# Fitting a nanobody to a DUF6711 protein from Paenibacillus

A tyrosine on one strand of this Paenibacillus DUF6711 family protein offers a binder both an aromatic ring and a hydroxyl for hydrogen bonding. Around it lie a helix, a short loop and a largely hydrophobic strand. The binder here is a nanobody (VHH). All structures and binding effects below are computed, and none is measured.

Target sequence: MISINGNTLPSPTTYKVSIQDLSKGERNVNGLLLLERIATKRKIDLGWKMLTQAQFATILTLVSAVFFEVEYQDPQAGRKTGTFYAGDRTAPALFYTNGVVQYSEVSFSIIER

Starting nanobody: QVQLQESGGGLVQPGGSLRLSCAASGDNLTILFAGWYRQAPGHQRELVAVKDVFDRELYTESVKGRFTISRDNARKMVYLQMNSLKPEDTAVYYCNAIIQPPRGRRLRVYEYWGQGTQVTVSS

Folding the sequences together gives this model.
């Protein structure tokens, strides 16, 4: 569903696209709002209930650059590409079960440049 | 390509200490996750310690407080300091790592295993 630099991520259990308008505004002497849209940006929130150690490492590697290319499903435009950066990556819970090291509740956001 | 080579195993008396080293060979690699596993005769391989990219550590219960995992990315080394060794610690110890190599058109990480080093704790 979503790919970074041509690499498809494990299917997220949480996928949310937010559209953020950056605007400049002021009111004139008559109180009328004068509003100028400066930019429109996407934010994508991603979450996984469980990832293997290798899957988590792959995701961290893909977002390690300052900027990266993302192909995603946009609610307004359909399939879309863009340049994004990652927010701080949180350390999810680390488990050892059935001979496998796993990470639970992995999440982070990526924000359009 | 990338290879992991353990060293530092040997024979030691109960209560003694050993430091295992694991060298990662290869060009410009980054060790993202490091781990040590062990296997005694007649047993399945089990986790001893793992250290993730955030420097969080997980130890099997029987070694907590006695063993310490560490990583030196500048030297491409993984270590296991083993203190207060007991006969039940006798096993072949394997280095495990997830490494980002510098090559390839797509960013990929790979899991690697060493060949193992014998640790024997006996009086």
């Amino acid at each position: 569903m979503i790919s970074i630099n041509g690499n498809t991520l494990p299917s997220p259990t949480t996928y949310k696209v937010s559209i953020q308008d950056l605007s400049k505004g002021e009111r004139n002497v008559n109180g009328l709002l004068l509003l100028e849209r400066i930019a429109t940006k996407r934010k994508i929130d991603l979450g996984w209930k469980m990832l293997t150690q290798a899957q988590f490492a792959t995701i961290l590697t893909l977002v390690s650059a300052v900027f990266f290319e993302v192909e995603y499903q946009d609610p307004q435009a359909g399939r879309k590409t863009g340049t994004f950066y990652a927010g701080d990556r949180t350390a999810p819970a680390l488990f050892y079960t059935n001979g496998v090291v796993q990470y639970s509740e992995v999440s982070f956001s990526i924000i359009e440049r | 390509q990338v290879q992991l080579q353990e060293s530092g195993g040997g024979l030691v008396q109960p209560g003694g200490s050993l430091r295992l080293s694991c060298a990662a060979s290869g060009d410009n690699l980054t060790i993202l996750f490091a781990g040590w596993y062990r296997q005694a005769p007649g047993h399945q391989r089990e986790l001893v310690a793992v250290k993730d990219v955030f420097d969080r550590e997980l130890y099997t219960e029987s070694v907590k407080g006695r063993f310490t995992i560490s990583r030196d990315n500048a030297r491409k080394m993984v270590y296991l300091q083993m203190n207060s060794l007991k006969p039940e610690d006798t096993a072949v110890y394997y280095c495990n790592a997830i490494i980002q190599p510098p090559r390839g058109r797509r960013l990929r990480v790979y899991e690697y295993w060493g060949q193992g080093t014998q640790v024997t704790v006996s009086s």

Numbering runs sequentially along each chain and follows no antibody scheme. The tyrosine is target Y103. Every substitution is in the nanobody, and each trial is compared with the template, meaning the best design so far.

## CDR2 along the target's loop and strand

Trial 1 is F54M+L107M. In CDR2, F54 rests against target F56, T90 and A91, while L107 in CDR3 meets target T61. Predicted binding is essentially unchanged, so the template stays. M54 only grazes its neighbours and M107 shifts to target L62; the two effects may be small or may cancel.

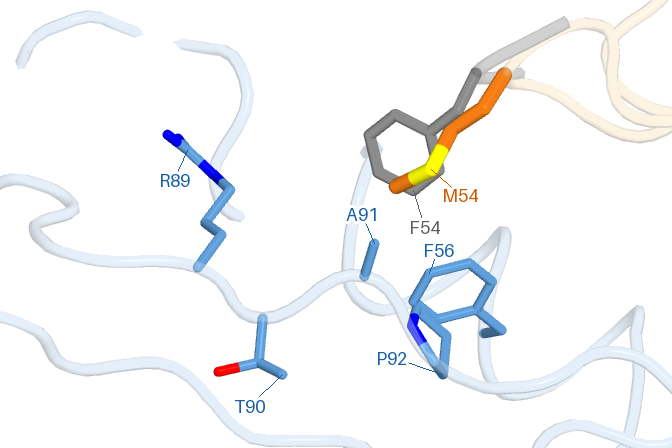
F54M beside target F56 and R89 to P92, with the old side chain gray, the new one orange and target residues blue. Here and below, any dashes link polar atoms that lie close in one sampled model; the description keeps to bonds found in a majority of the models.

Trial 2 makes R56Q alone. The CDR2 arginine touches target A91 and hydrogen-bonds to the backbone of P92. The variant ranks higher and becomes the template. Glutamine keeps both interactions, while binder D52 settles against target Y103 and binder Q100 gains a hydrogen bond to T61. A backbone partner needs no charge, so a shorter, neutral donor may do the job more cheaply.

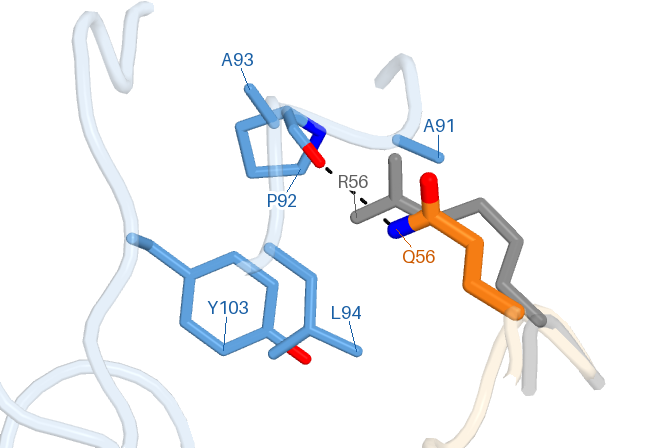
R56Q with target A91, P92, A93, L94 and Y103.

Trial 3 combines F54W+L58V. F54 contacts target F56, L60, T90 and A91, and L58, also in CDR2, spans target L94, F95 and Y96. The modelled interface deteriorates, and both are dropped. Tryptophan trades T90 for P92, and valine loses F95. Thinner coverage of the strand is a possible cause, but the pair cannot be separated.

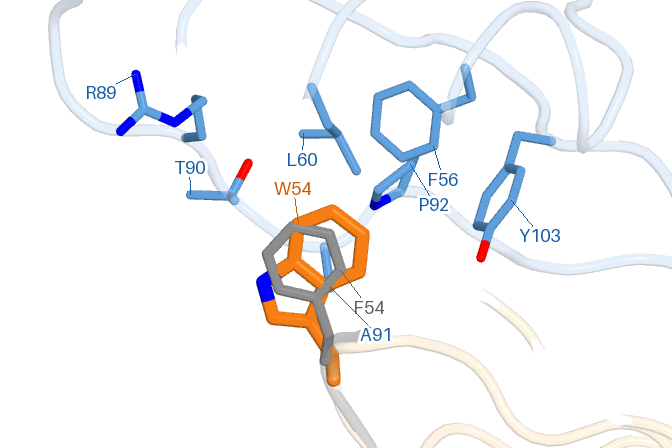
F54W among target F56, L60, R89 to P92 and Y103.

Trial 4 tests L58V+V109P. L58 covers that same strand, and V109 in CDR3 lies on target helix residues A57, T58 and T61. The design ranks about level, and neither is kept. Valine reaches the whole stretch this time, though proline loses T61 and framework L47 loses its backbone hydrogen bond to target Y96. Those losses come without a clear net cost.

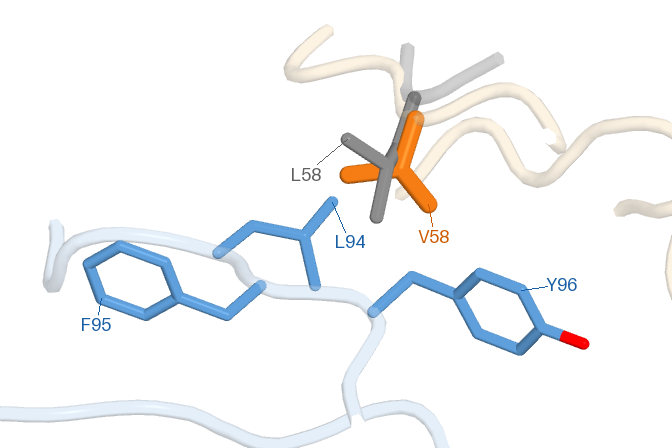
L58V over target L94, F95 and Y96.

## Target Y103 and the helix under CDR3

Trial 5 introduces D52F+R103N. D52 in CDR2 touches and hydrogen-bonds to target Y103, whereas the binder's R103 has no consistent partner. Predicted binding is sharply reduced, and the pair is discarded. The nanobody can no longer be placed reliably. Suspicion falls on replacing a small hydrogen-bond acceptor with a bulky ring.

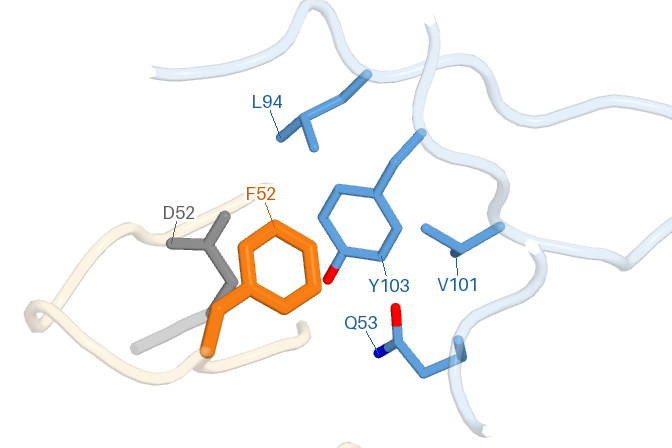
D52F near target Q53, L94, V101 and Y103.

Trial 6 is P101E+V109P, both in CDR3. P101 makes no lasting contact, and V109 lies on target A57, T58 and T61. This design scores above the template and replaces it. P109 retains valine's partners, and E101 stays clear of the target. The contacts do not explain the gain, which might come from the loop's shape or charge.

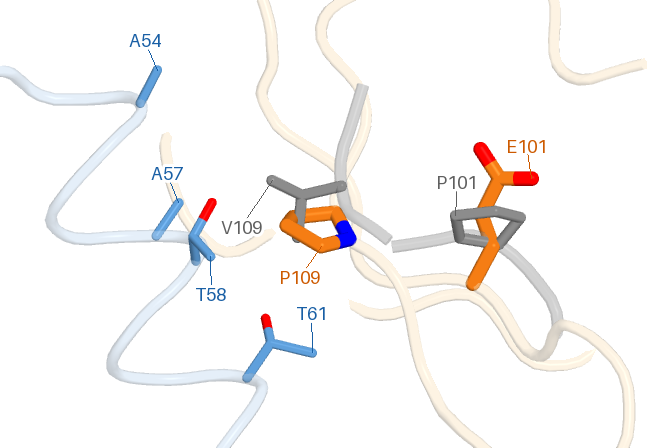
V109P and P101E with target A54, A57, T58 and T61.

## The patch around target F56

Trial 7 pairs L32Y+F54L. L32 in CDR1 touches target A57, and F54 contacts target F56, T90 and A91. The pair ranks lower and is set aside. Y32 extends to L60 and hydrogen-bonds to T61, but binder Q100 loses its own bond there, and L54 falls out of contact. The tyrosine's added reach apparently cannot offset these losses.

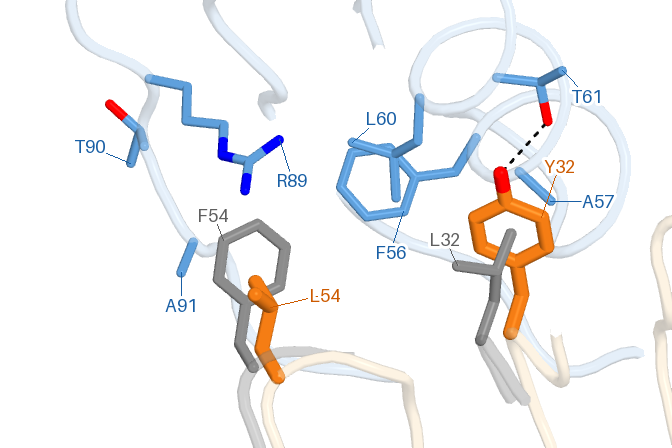
F54L and L32Y with target F56, A57, L60, T61 and R89 to A91.

Trial 8 makes F54L+Q100N. F54 has the same partners, and Q100 in CDR3 touches and hydrogen-bonds to target T61. The result scores below the template, which stands. Asparagine preserves the T61 interactions, while leucine only brushes target A91 and P92. Losing the ring looks the likelier cause.

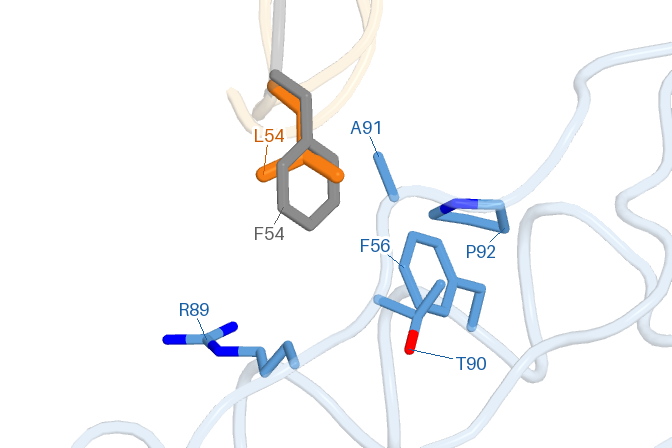
F54L beside target F56 and R89 to P92.

Trial 9, F54Y, adds a hydroxyl to the ring lying against target F56, T90 and A91. Predicted binding is about unchanged, so phenylalanine stays. Tyrosine keeps F56 and A91 and exchanges T90 for P92. The ring seems to do the work, with no evident benefit from the hydroxyl.

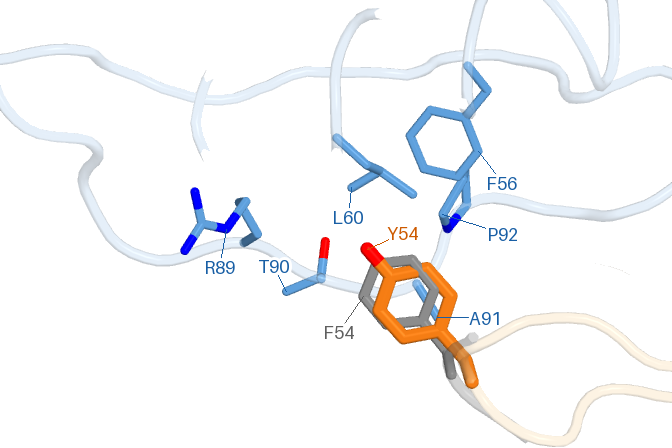
F54Y with target F56, L60 and R89 to P92.

Trial 10 combines V53L+F54W. In CDR2, V53 skims target L60, next to F54 on its usual patch. The modelled interface improves, and both enter the template. L53 remains marginal, but W54 covers target F56 and R89 through P92 and hydrogen-bonds to the R89 backbone. The indole's breadth and NH plausibly help. That bond is absent in trial 3, so tryptophan's value may depend on its neighbours.

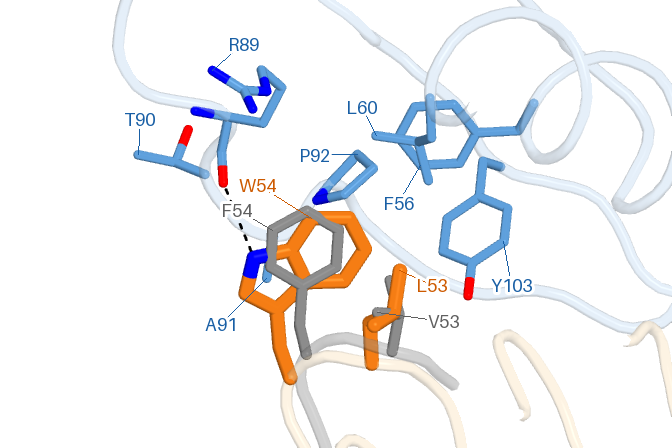
F54W and V53L with target F56, L60, R89 to P92 and Y103.

## The centre of the site and its flanks

Trial 11 makes D52F by itself, replacing the aspartate bonded to target Y103. It ranks far lower and is rejected. Again no dependable binding arrangement emerges. This substitution is therefore sufficient for the damage, probably through both crowding and the lost hydrogen bond.

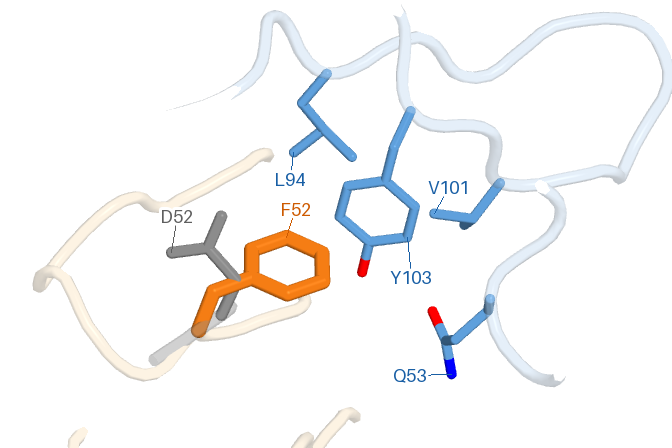
D52F shown with target Q53, L94, V101 and Y103.

Trial 12 is F33S+W54K. F33 in CDR1 contacts target Q53, A57 and Y103, and W54 bridges target F56 and the loop. The pair is predicted to impair binding and is not kept. Serine hydrogen-bonds to Q53 but leaves A57 and Y103, while lysine retains only F56. A new polar bond seems poor compensation for the lost aromatic surface.

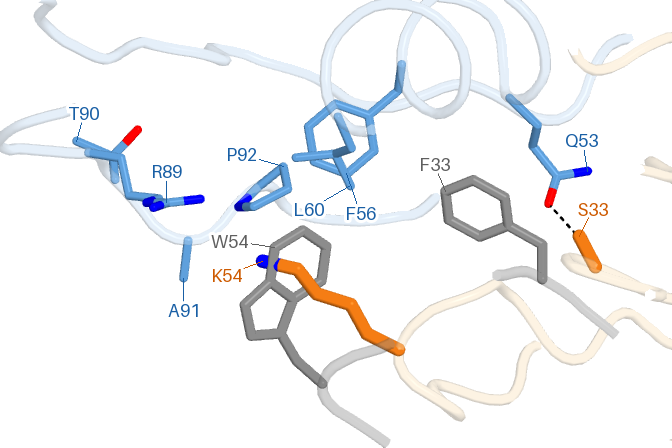
W54K and F33S with target Q53, F56, L60 and R89 to P92.

Trial 13 tests L32F+L58V. L32 touches target A57, and L58 lies along target L94 to Y96. The modelled interface deteriorates badly, leaving the template in place. F32 adds L60 and T61, but V58 loses F95, and the hydrogen bonds from binder L47 and W54 to target Y96 and R89 disappear. Since L58V is tolerated in trial 4, the larger residue at 32 may contribute by shifting the nanobody.

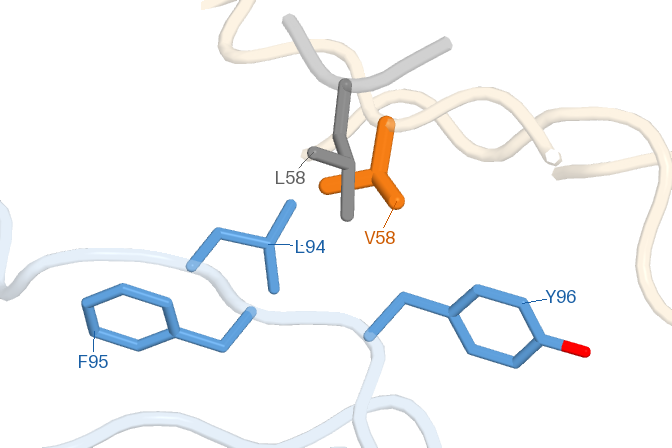
L58V against target L94, F95 and Y96.

Trial 14 makes D52M+I98H. D52 bonds to target Y103, and I98 in CDR3 touches target Q53. Predicted binding is reduced, so both are dropped. Methionine reaches target F56, P92, L94 and Y103, and histidine adds A57. However, the Y103 hydrogen bond is gone, as is W54's bond to R89, suggesting that extra contact cannot replace these polar anchors.

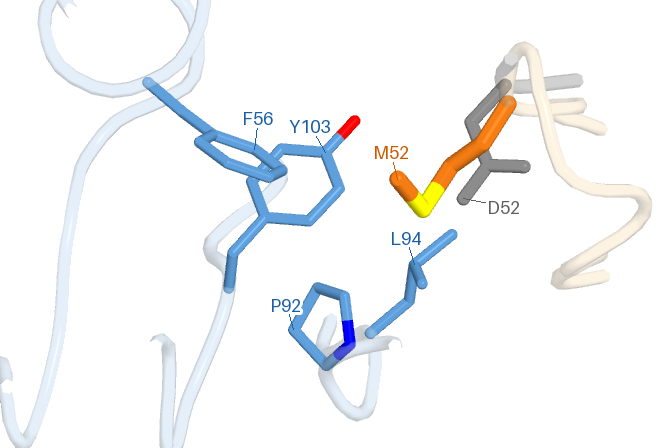
D52M among target F56, P92, L94 and Y103.

Trial 15 is D52S+L107T, changing the partner of target Y103 and a leucine that grazes target T61 and S64. It scores far below the template and is discarded. Serine touches Y103 without bonding to it, T107 stays peripheral, and binder Q100 loses its bond to T61. Serine may be too short, so a small polar residue alone appears insufficient at 52.

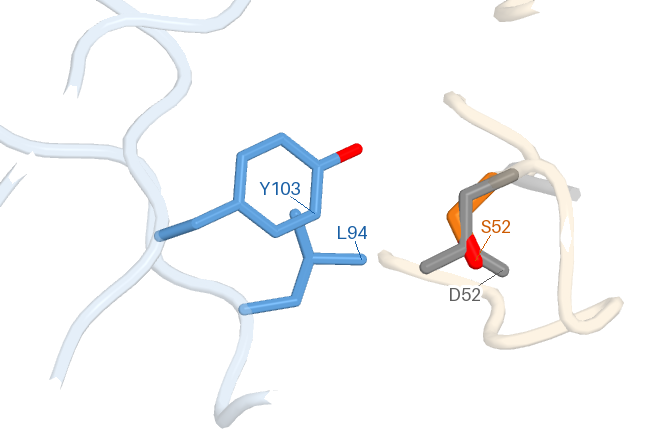
D52S with target L94 and Y103.

Trial 16 combines F33L+V50R. F33 meets target Q53, A57 and Y103, and V50 in CDR2 sits against target V101. The design ranks much lower and is not adopted. No trustworthy complex forms in the model. Forcing a long, charged arginine against a hydrophobic surface is a plausible cause, though the missing ring may also matter.

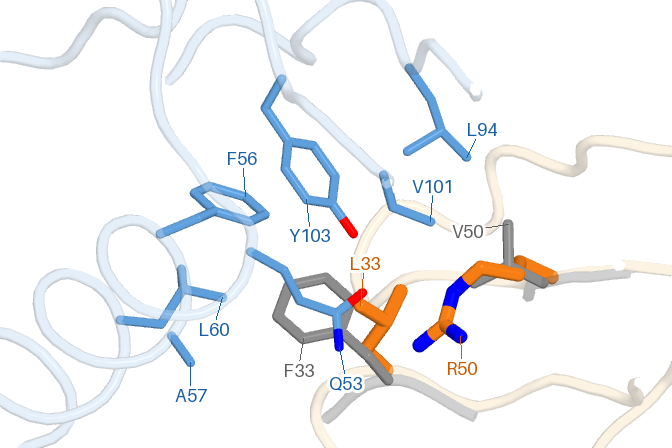
F33L and V50R with target Q53, F56, A57, L60, L94, V101 and Y103.

## The helix face and the strand edge

Trial 17 makes I98F+R108I in CDR3. I98 touches target Q53, and R108 only skims target T61. Predicted binding is improved, and the pair joins the template. F98 spreads across target Q53, A54 and A57, I108 stays marginal, and binder L53 and W54 close on target L60. Small alanines probably let a flat ring approach the helix, although removing arginine may also help.

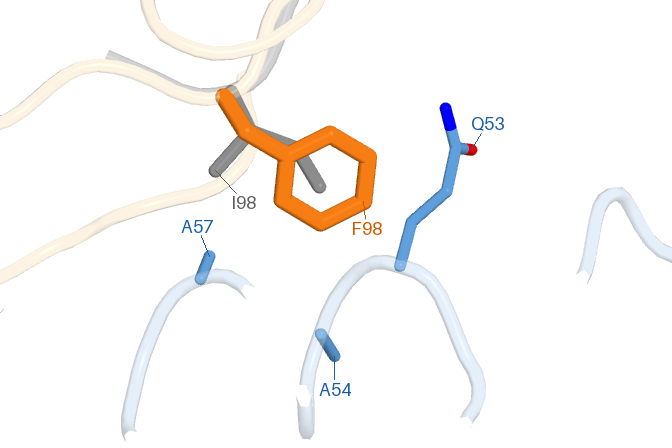
I98F over target Q53, A54 and A57.

Trial 18 is L58H+R106Y. L58 covers target L94 to Y96, and R106 in CDR3 brushes target N7. The variant scores below the template and is dropped. Histidine loses F95, Y106 finds no regular partner, and binder V50 leaves target V101. A polar ring may suit this hydrophobic strand less well than leucine.

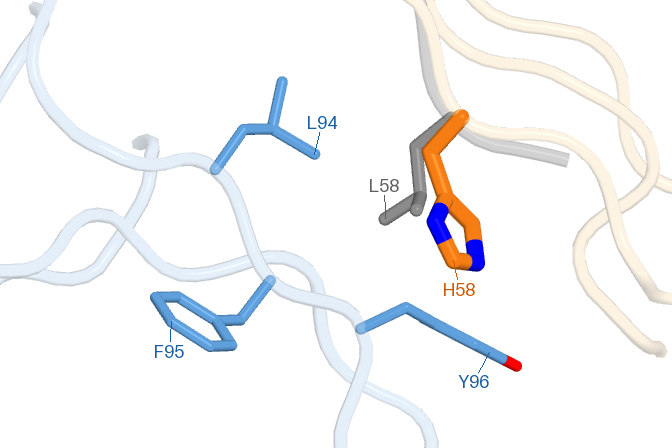
L58H beside target L94, F95 and Y96.

## The assembled interface

The best design is that of trial 17, carrying V53L+F54W+R56Q+I98F+P101E+R108I+V109P. It ranks far higher than the start, and its interface is predicted with confidence.

Final nanobody: QVQLQESGGGLVQPGGSLRLSCAASGDNLTILFAGWYRQAPGHQRELVAVKDLWDQELYTESVKGRFTISRDNARKMVYLQMNSLKPEDTAVYYCNAFIQEPRGRRLIPYEYWGQGTQVTVSS

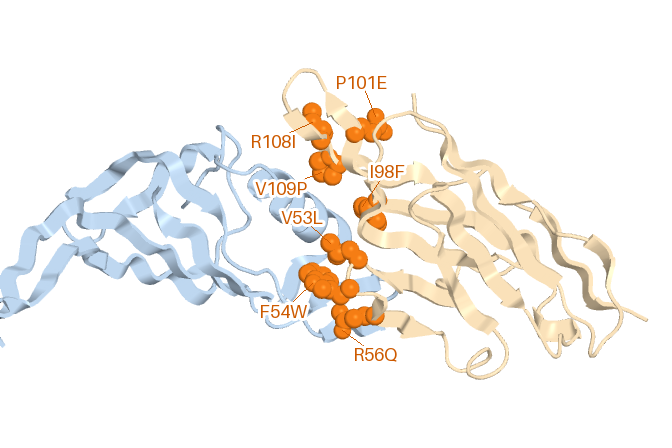
The final complex, with the target pale blue, the nanobody pale orange and side chains that differ from the start as orange spheres.

The predictions favor aspartate at binder position 52, hydrogen-bonded to target Y103, with F33 alongside. They favor an aromatic at 54, with tryptophan in the best design joining target F56 and L60 to the R89 to P92 loop, and neutral glutamine at 56 for the P92 backbone. On the strands, the preferred design keeps aliphatic L47, V50 and L58 against target L94 to Y96 and V101. On the helix, it places F98 over target Q53, A54 and A57, an amide at 100 against T61, and compact L32 and P109 against A57.

The changes to avoid, by these predictions, are replacing D52, removing the rings at 33 or 54, enlarging 32 to an aromatic, and putting charged or polar residues at 50 or 58. Apart from D52F, those warnings rest on paired substitutions and are correspondingly less certain.